# Side-chain substitutions in a minibinder against a bacterial PilZ domain protein

The starting design was an 82-residue minibinder that lay against the strands of a bacterial PilZ domain-containing protein.

Target sequence: MMTSDRTIRWIENLAEQELLIKSGEKSSIDISTTKEEVLSVETGNFVQDLLHQFEYLVRLFNSRVDSDGLQIKLVRGSDSGSGFSLIRNRMKLTLSAPSPGRIQLGCMKIVEEGAAMPPKTTVMFTGVIESEFGTFHDVEWYFLGAKVGAEQVARHYLTEFIQASR

Starting binder sequence: NDDDNYNYRLQVPLEESLKPKAEKLLRRSKTKPEFKGYKFKVDDEGILAIKSFDPDFNDDDEDRLLTDTISFLIDFAREQAQ

Predicted structure:
């Protein structure tokens, strides 16, 4: 059985806590801060997993459609934790991680009301994926009360986005 | 009186039954620092968030505004679901 990156990171974090406590750099009060740091790292890792899933699935989709008007553009954020967006037919699906343990999505459509007015962006749907520490002190991600992985989330929201951006 | 009338407008559709709860939440949220500079109202379609454009407004500022607004909407939806 392969040891997961999450398991390795879990034991490494515990070892780092022990060293920091021994050196006097951290106290028992600082242990809650370490949980926040773990959530921050795991959130970034999950966003990267999501980015890779979306990149792969979008590439496959674009290879099967026969015109530029059917294709999806994926735009990465300026910084590695900023998330990314999908763009198609005046629709934008944005994925972001505004805080540790929380990932959110919003799909927006630009709807113009008239030549003299600035465009109006309409939220078509939203979503949130949130983490909990599991029974084995690992970070698990939840969508609508169900435990999920990056592939399931990407499949769901790519389907929703393609259907909304027609 | 030239560019001062430009507004960034974000519309969130709501079911009619949710509009009174949305108005109540918006009154409580007006004082939150992250929403300073927004004008929120409930109209026939739902929640309308309005922000005047600044000539220095760029794509990063727009992405942050969208992210903050989506966070608010998710929190609002959760208060409705209990």
């Amino acid at each position: 059985m392969m040891t997961s990156d999450r398991t390795i990171r879990w034991i490494e974090n515990l070892a780092e806590q022990e060293l920091l406590i021994k050196s006097g750099e951290k106290s028992s009060i600082d242990i809650s801060t370490t949980k926040e740091e773990v959530l921050s790292v795991e959130t970034g890792n999950f966003v990267q997993d999501l980015l890779h899933q979306f990149e792969y699935l979008v590439r496959l989709f674009n290879s099967r459609v026969d015109s530029d008007g059917l294709q999806i553009k994926l735009v990465r954020g300026s910084d590695s934790g900023s998330g990314f967006s999908l763009i198609r037919n005046r629709m934008k699906l944005t994925l972001s991680a505004p805080s540790p343990g929380r990932i959110q999505l919003g799909c927006m459509k630009i709807v113009e009301e008239g030549a003299a007015m600035p465009p109006k962006t309409t939220v078509m749907f939203t979503g949130v994926i949130e983490s909990e520490f599991g029974t084995f002190h690992d970070v698990e991600w939840y969508f609508l009360g169900a435990k999920v992985g990056a592939e399931q989330v990407a499949r769901h929201y790519l389907t929703e986005f393609i259907q909304a951006s027609r | 009186n030239d560019d001062d009338n430009y507004n960034y407008r974000l519309q969130v559709p709501l079911e009619e039954s949710l509009k009174p709860k949305a108005e109540k939440l918006l009154r409580r949220s007006k004082t939150k620092p992250e929403f300073k500079g927004y004008k929120f109202k409930v109209d026939d379609e739902g929640i309308l968030a309005i922000k005047s454009f600044d000539p220095d407004f760029n794509d990063d500022d727009e992405d942050r505004l969208l992210t903050d607004t989506i966070s608010f909407l998710i929190d609002f939806a959760r208060e409705q679901a209990q």

All structures and binding effects described here were computed, and none has been checked by experiment.

The binder's first strand ran alongside a target strand, with binder Arg9 and Gln11 making backbone hydrogen bonds to target Thr121 and Val123. Its second helix laid Leu66, Ile70 and Ile74 across a surface formed by target Gln104, Gly106, Met108 and Val128. Around this patch, binder Asp63, Asp75 and Arg78 formed salt bridges with target Lys92, Arg102 and Glu130, respectively.

## Candidate 1: N7Y

N7Y seemed to leave predicted affinity about intact. Binder Asn7, in the first strand, only grazed target Pro118, and tyrosine did the same. An aromatic ring can stack against proline, but this one found little extra contact, and the starting design was retained.

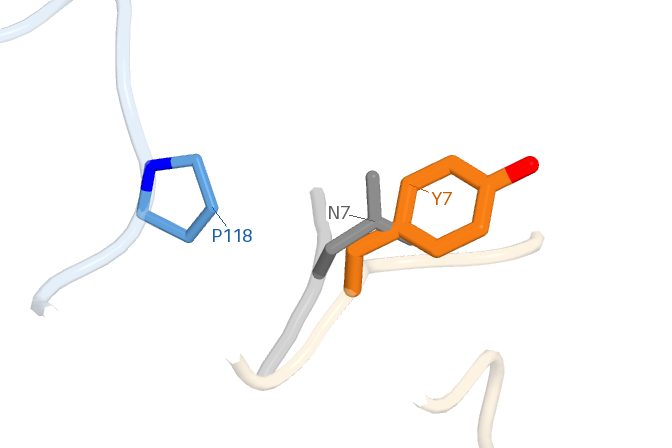
N7Y beside target Pro118, with the old side chain gray, the new one orange and the target's residues blue. Throughout, dashed lines are the polar contacts of just the one model drawn; only those that persist from model to model count as bonds in the text.

## Candidate 2: R9E

The R9E form was predicted to grip the target less tightly. Binder Arg9 had formed a salt bridge with target Glu113 and rested against Lys120, in addition to its backbone bond. Reversing the charge may have cost that bridge, but the variant could not be placed reliably and was dropped.

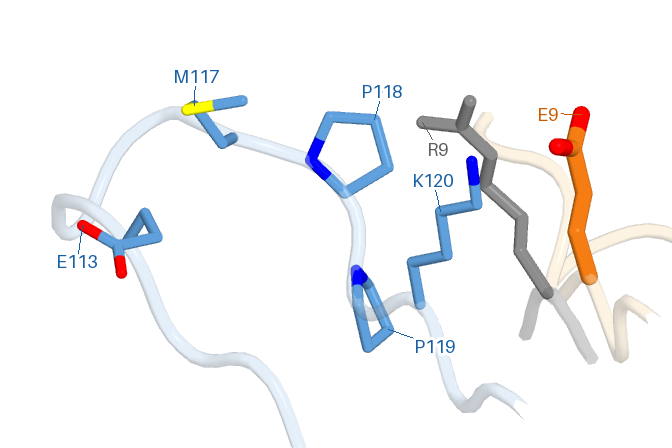
R9E with target Glu113, Pro118 and Lys120.

## Candidate 3: R9Q

For R9Q, predicted binding was weaker than for the starting design. Neutral glutamine could not reproduce arginine's salt bridge to target Glu113, which suggested that the bridge was useful in this setting. The modelled placement was again uncertain, and Arg9 stayed.

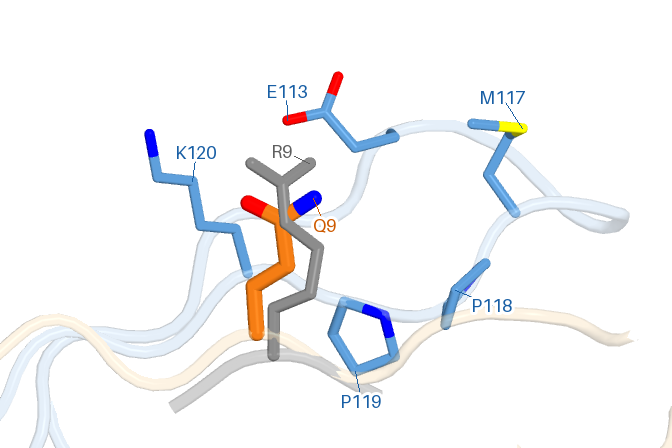
R9Q with target Glu113, Pro118 and Lys120.

## Candidate 4: Y8P

Y8P appeared to diminish predicted affinity sharply and was discarded. Binder Tyr8 had only brushed target Thr121, and the variant gave no dependable arrangement. Proline lacks a backbone NH and restricts backbone angles, so it may have distorted the strand that paired with the target.

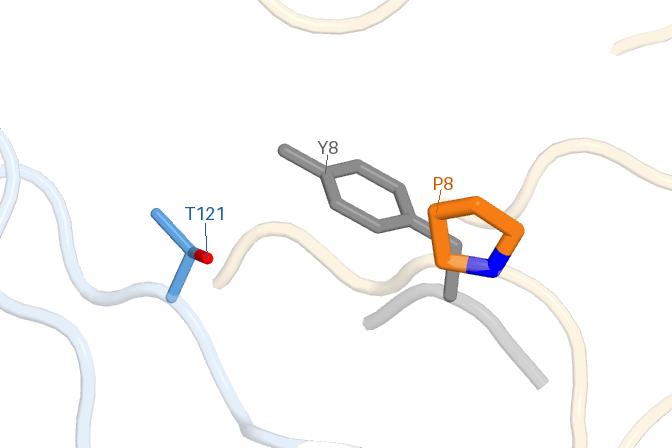
Y8P near target Thr121.

## Candidate 5: Q11K

The Q11K form had a far looser predicted grip and was also set aside. Binder Gln11 had lain against target Lys120 and Thr122, at the center of the strand pairing. A new positive charge beside Lys120 could have been repelled, although no trustworthy model of the complex emerged to show this.

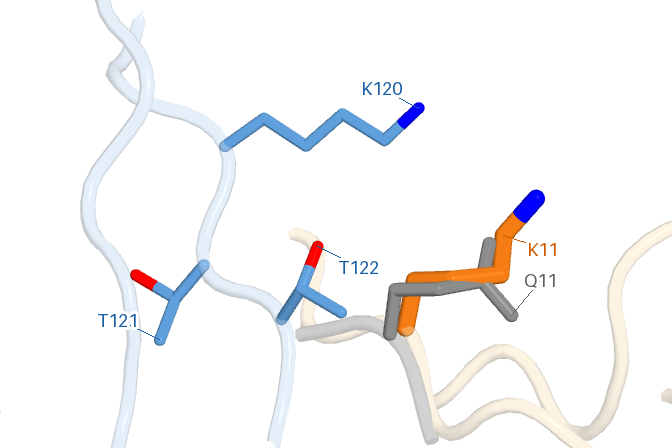
Q11K with target Lys120, Thr121 and Thr122.

## Candidate 6: T69V

With T69V, predicted binding improved, and this candidate became the best design so far. Neither threonine nor valine at this position in the binder's second helix touched the target consistently, so direct contacts did not explain the gain. Replacing a hydroxyl with a methyl group may have improved the binder's internal packing.

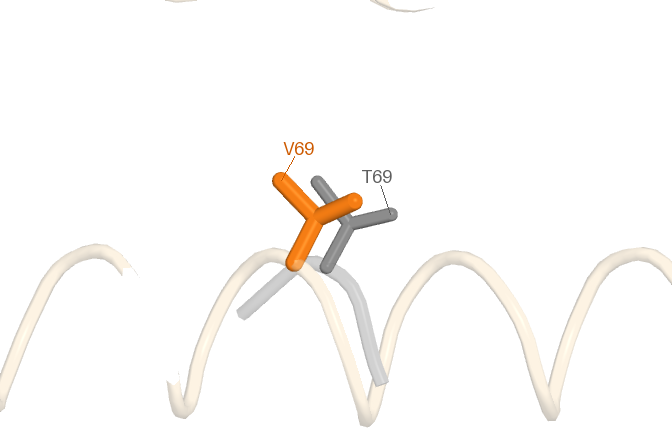
T69V, with no target residue close enough to be drawn.

## Candidate 7: R9E

R9E, now made alongside Val69, seemed to lower predicted affinity and was not kept. Here binder Arg9 bridged to target Glu113 and hydrogen-bonded to the backbone of Pro118, despite lying near the like charge of Lys120. Glutamate preserved the contact with Lys120 and the backbone bond to Thr121, but lost the Glu113 and Pro118 interactions. These apparently outweighed any relief of repulsion.

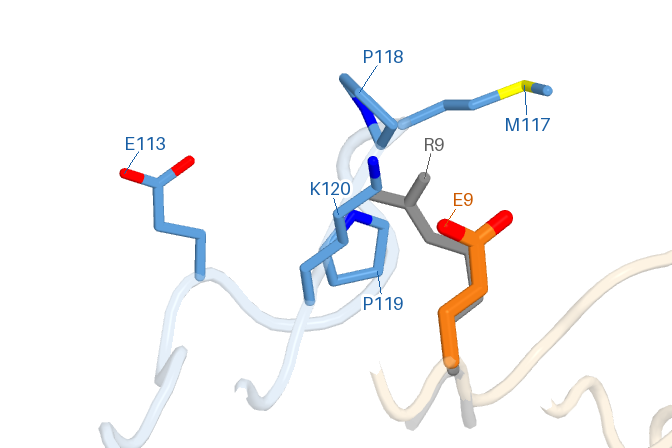
R9E in the Val69 design, with target Glu113, Pro118 and Lys120.

## Candidate 8: Y8Q

The Y8Q form was predicted to hold the target far more tightly and was carried forward with T69V. In the Val69 design, binder Tyr8 had leaned on target Thr121 and hydrogen-bonded to it, whereas glutamine merely skimmed Lys120.

The larger changes lay elsewhere. In the binder's helix, Glu62 gained a hydrogen bond to target Thr121, Thr67 gained one to Ser96, and Leu66 settled against Gly106. Meanwhile, binder Arg9 lost its interactions with target Glu113, Pro118 and Lys120. Removing the bulky ring may have freed Thr121 for Glu62 and let the helix seat better.

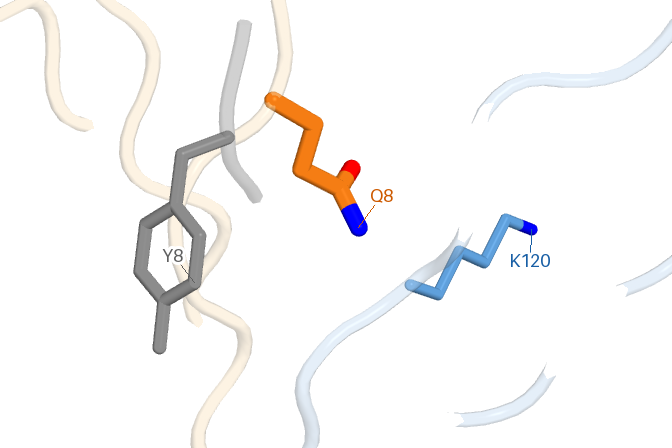
Y8Q near target Lys120, with the old binder laid onto the new pose.

## Candidate 9: N7A

For N7A, computed binding fell far below that of the best design so far, and Asn7 stayed. The asparagine had no lasting target contact, and alanine only grazed target Pro118, yet the whole binder shifted. Binder Arg9 regained its earlier partners, while the helix lost contacts from Glu62, Leu66 and Thr67 to target Thr121, Gly106 and Pro98, respectively.

Tyrosine had been tolerated here in the starting design, so the position may have mattered mainly for the newer arrangement. Its own contacts did not reveal why.

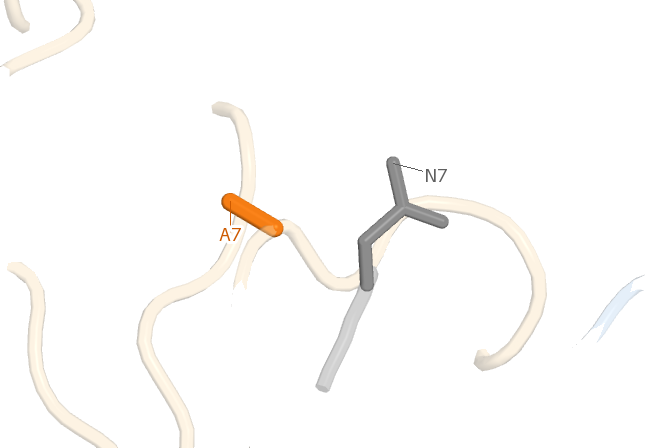
N7A, with the old binder laid onto the new pose and no target residue close enough to be drawn.

## Candidate 10: Q11E

Q11E appeared to cut predicted affinity severely and was rejected. Glutamate maintained the backbone pairing, but exchanged glutamine's hydrogen bond and packing with target Thr122 for contact with Lys120. Binder Tyr6 met target Pro118, and Arg9 returned to Glu113 and Lys120, while the helix contacts gained with Y8Q disappeared. As with N7A, recovering the arginine's salt bridge seemed a poor trade for a well-seated helix.

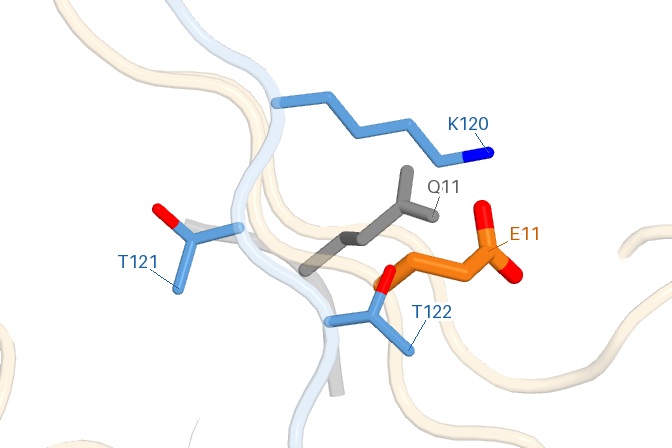
Q11E with target Lys120, Thr121 and Thr122.

## Candidate 11: E62H

The E62H form was expected to grip less tightly, so Glu62 remained. This binder helix residue had rested on target Met108 and hydrogen-bonded to Thr121, while histidine made only glancing contact with Thr121. The rigid ring probably could not both cover the methionine and reach the threonine as flexible glutamate did.

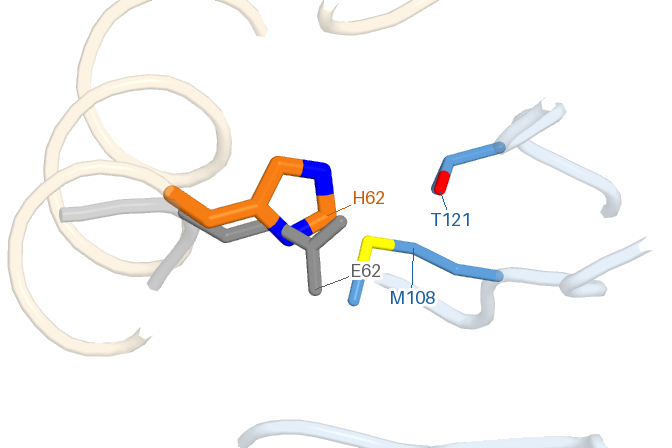
E62H with target Met108 and Thr121.

## Candidate 12: R9E

With R9E added to Y8Q+T69V, predicted binding improved, giving a new best design so far. Binder Arg9 had by now only marginal contact with target Thr121, whereas Glu9 formed backbone hydrogen bonds with both Pro119 and Thr121. Binder Tyr6 gained contact with target Pro118, Ser71 switched its hydrogen bond from target Arg102 to Gln104, and Pro13 left target Thr122.

The same substitution had twice lowered predicted binding while arginine held a salt bridge. Once that bridge was gone, there was presumably little to lose, and a negative charge may have suited the neighborhood of target Lys120.

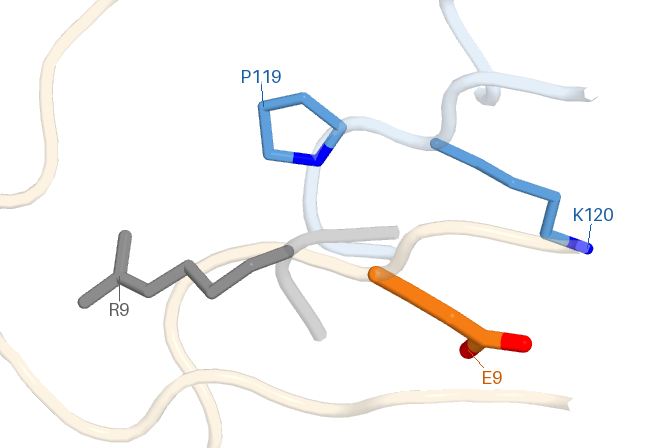
R9E in the Y8Q+T69V design, with target Pro119 and Lys120.

## Candidate 13: Q11E

Q11E, repeated with Glu9 present, seemed to leave predicted affinity essentially unchanged, and Gln11 was retained. Both side chains lay against target Lys120 and Thr122 with the same backbone pairing. The earlier penalty may have depended on binder Arg9 returning to target Glu113, an option this design no longer had.

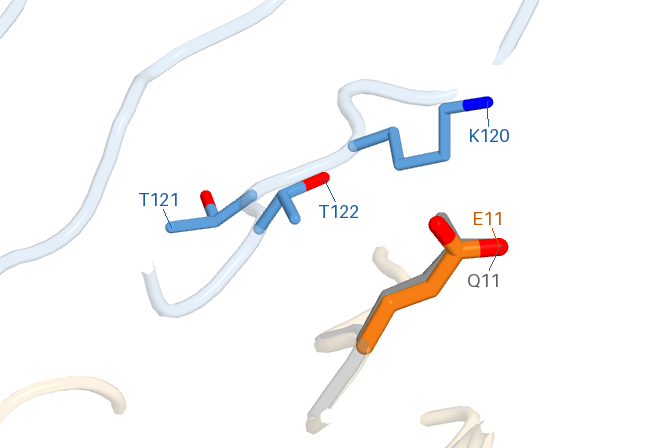
Q11E in the Glu9 design, with target Lys120, Thr121 and Thr122.

## Candidate 14: D63W

The D63W form had a weaker predicted hold on the target and was dropped. Binder Asp63, in the second helix, had formed a salt bridge with target Lys92. Tryptophan instead lay across Thr94 and Ser96. These small polar residues probably offered too little hydrophobic surface to repay the lost charge pair.

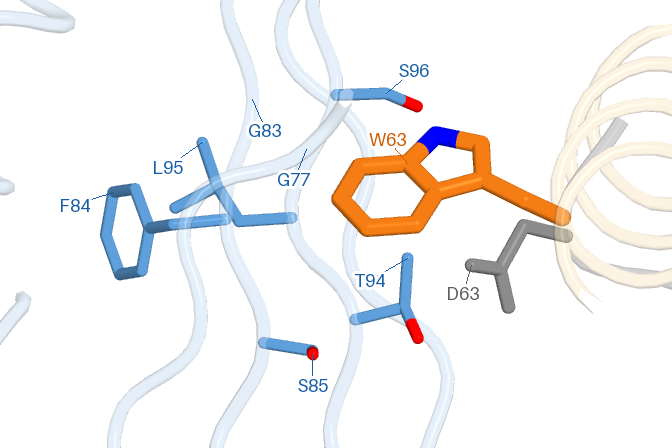
D63W with target Ser85, Thr94 and Ser96.

## Candidate 15: E9N

For E9N, predicted binding weakened relative to the best design so far, and Glu9 stayed. Asparagine kept the backbone bond to target Thr121 but lost the one to Pro119. Any side chain effect on that bond was likely indirect: the shorter, neutral residue may have held the strand less well beside target Lys120.

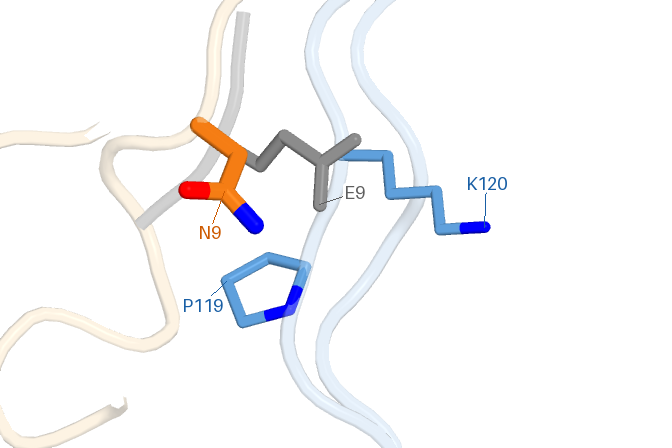
E9N with target Pro119 and Lys120.

## Candidate 16: Q11F

Q11F appeared to reduce predicted affinity greatly and was discarded. Binder Gln11 had fitted against target Lys120 and Thr122, but the phenylalanine variant had no well-defined placement. A bulky nonpolar ring may have been a poor fit for a site that had accommodated only glutamine and, in one setting, the similarly shaped glutamate.

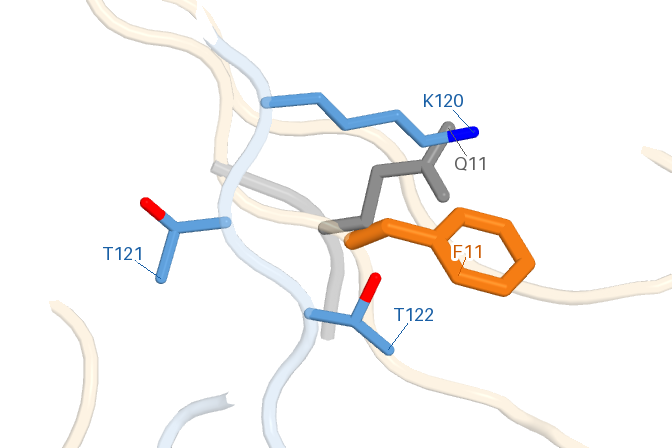
Q11F with target Lys120, Thr121 and Thr122.

## Candidate 17: P13I

The P13I form was predicted to grip far less tightly, so Pro13 remained. This residue of the binder's first strand had sat against target Val123, while isoleucine made no persistent target contact. Proline's compact ring and constrained backbone may have shaped this part of the strand in a way that another hydrophobic residue could not.

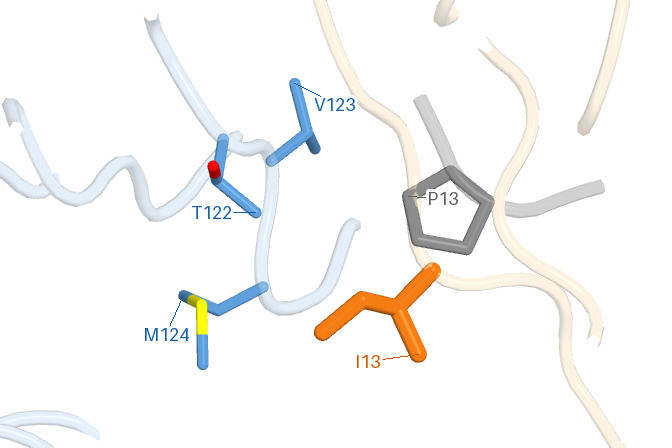
P13I with target Thr122, Val123 and Met124.

## Candidate 18: L10H

With L10H, computed binding weakened, and the substitution was not adopted. Binder Leu10 had nestled against target Thr121 and Val123. Histidine gave up that packing for a hydrogen bond to Thr121, while binder Glu62 lost both its bond and its packing there. The histidine thus appeared to compete for a partner that was already satisfied.

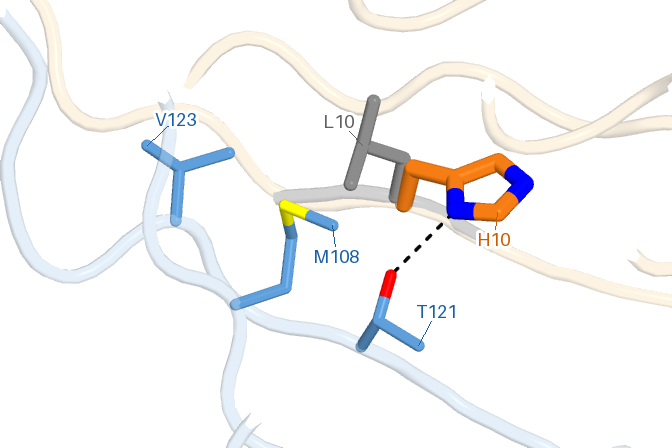
L10H with target Met108, Thr121 and Val123.

## The final design

The best design overall was candidate 12, carrying Y8Q+R9E+T69V. Its predicted binding was far stronger than that of the starting design, and its interface was modelled with confidence.

Final binder sequence: NDDDNYNQELQVPLEESLKPKAEKLLRRSKTKPEFKGYKFKVDDEGILAIKSFDPDFNDDDEDRLLTDVISFLIDFAREQAQ

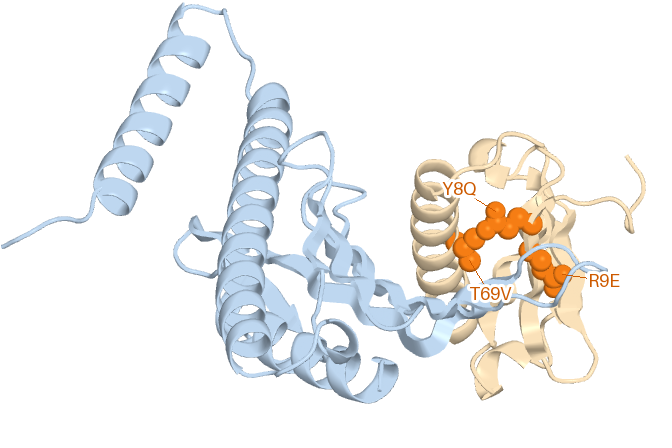
The final complex, with the target pale blue, the binder pale orange and the side chains that differ from the start as orange spheres.

## What the target wanted from a binder

The predictions favored a binder strand paired through its backbone with target Pro119, Thr121 and Val123. Along that strand, they preferred glutamine at position 8, nonpolar leucine at 10, glutamine at 11 and proline at 13. Position 9 depended on context: arginine was favored while it reached target Glu113, and glutamate after Y8Q had removed that interaction.

On the helix, they favored a flexible hydrogen-bond acceptor at 62 for target Thr121, an acid at 63 for Lys92, and valine at 69, away from the interface. Hydrophobic Leu66, Ile70 and Ile74, the hydrogen-bonding Thr67 and Ser71, and charged Asp75 and Arg78 also carried the modelled interface, although none was varied.

The predictions argued against alanine at 7, proline at 8, lysine or phenylalanine at 11, isoleucine at 13, and rings at 10, 62 or 63. More generally, they disfavored gaining a local contact at the expense of the strand pairing or the seating of the helix.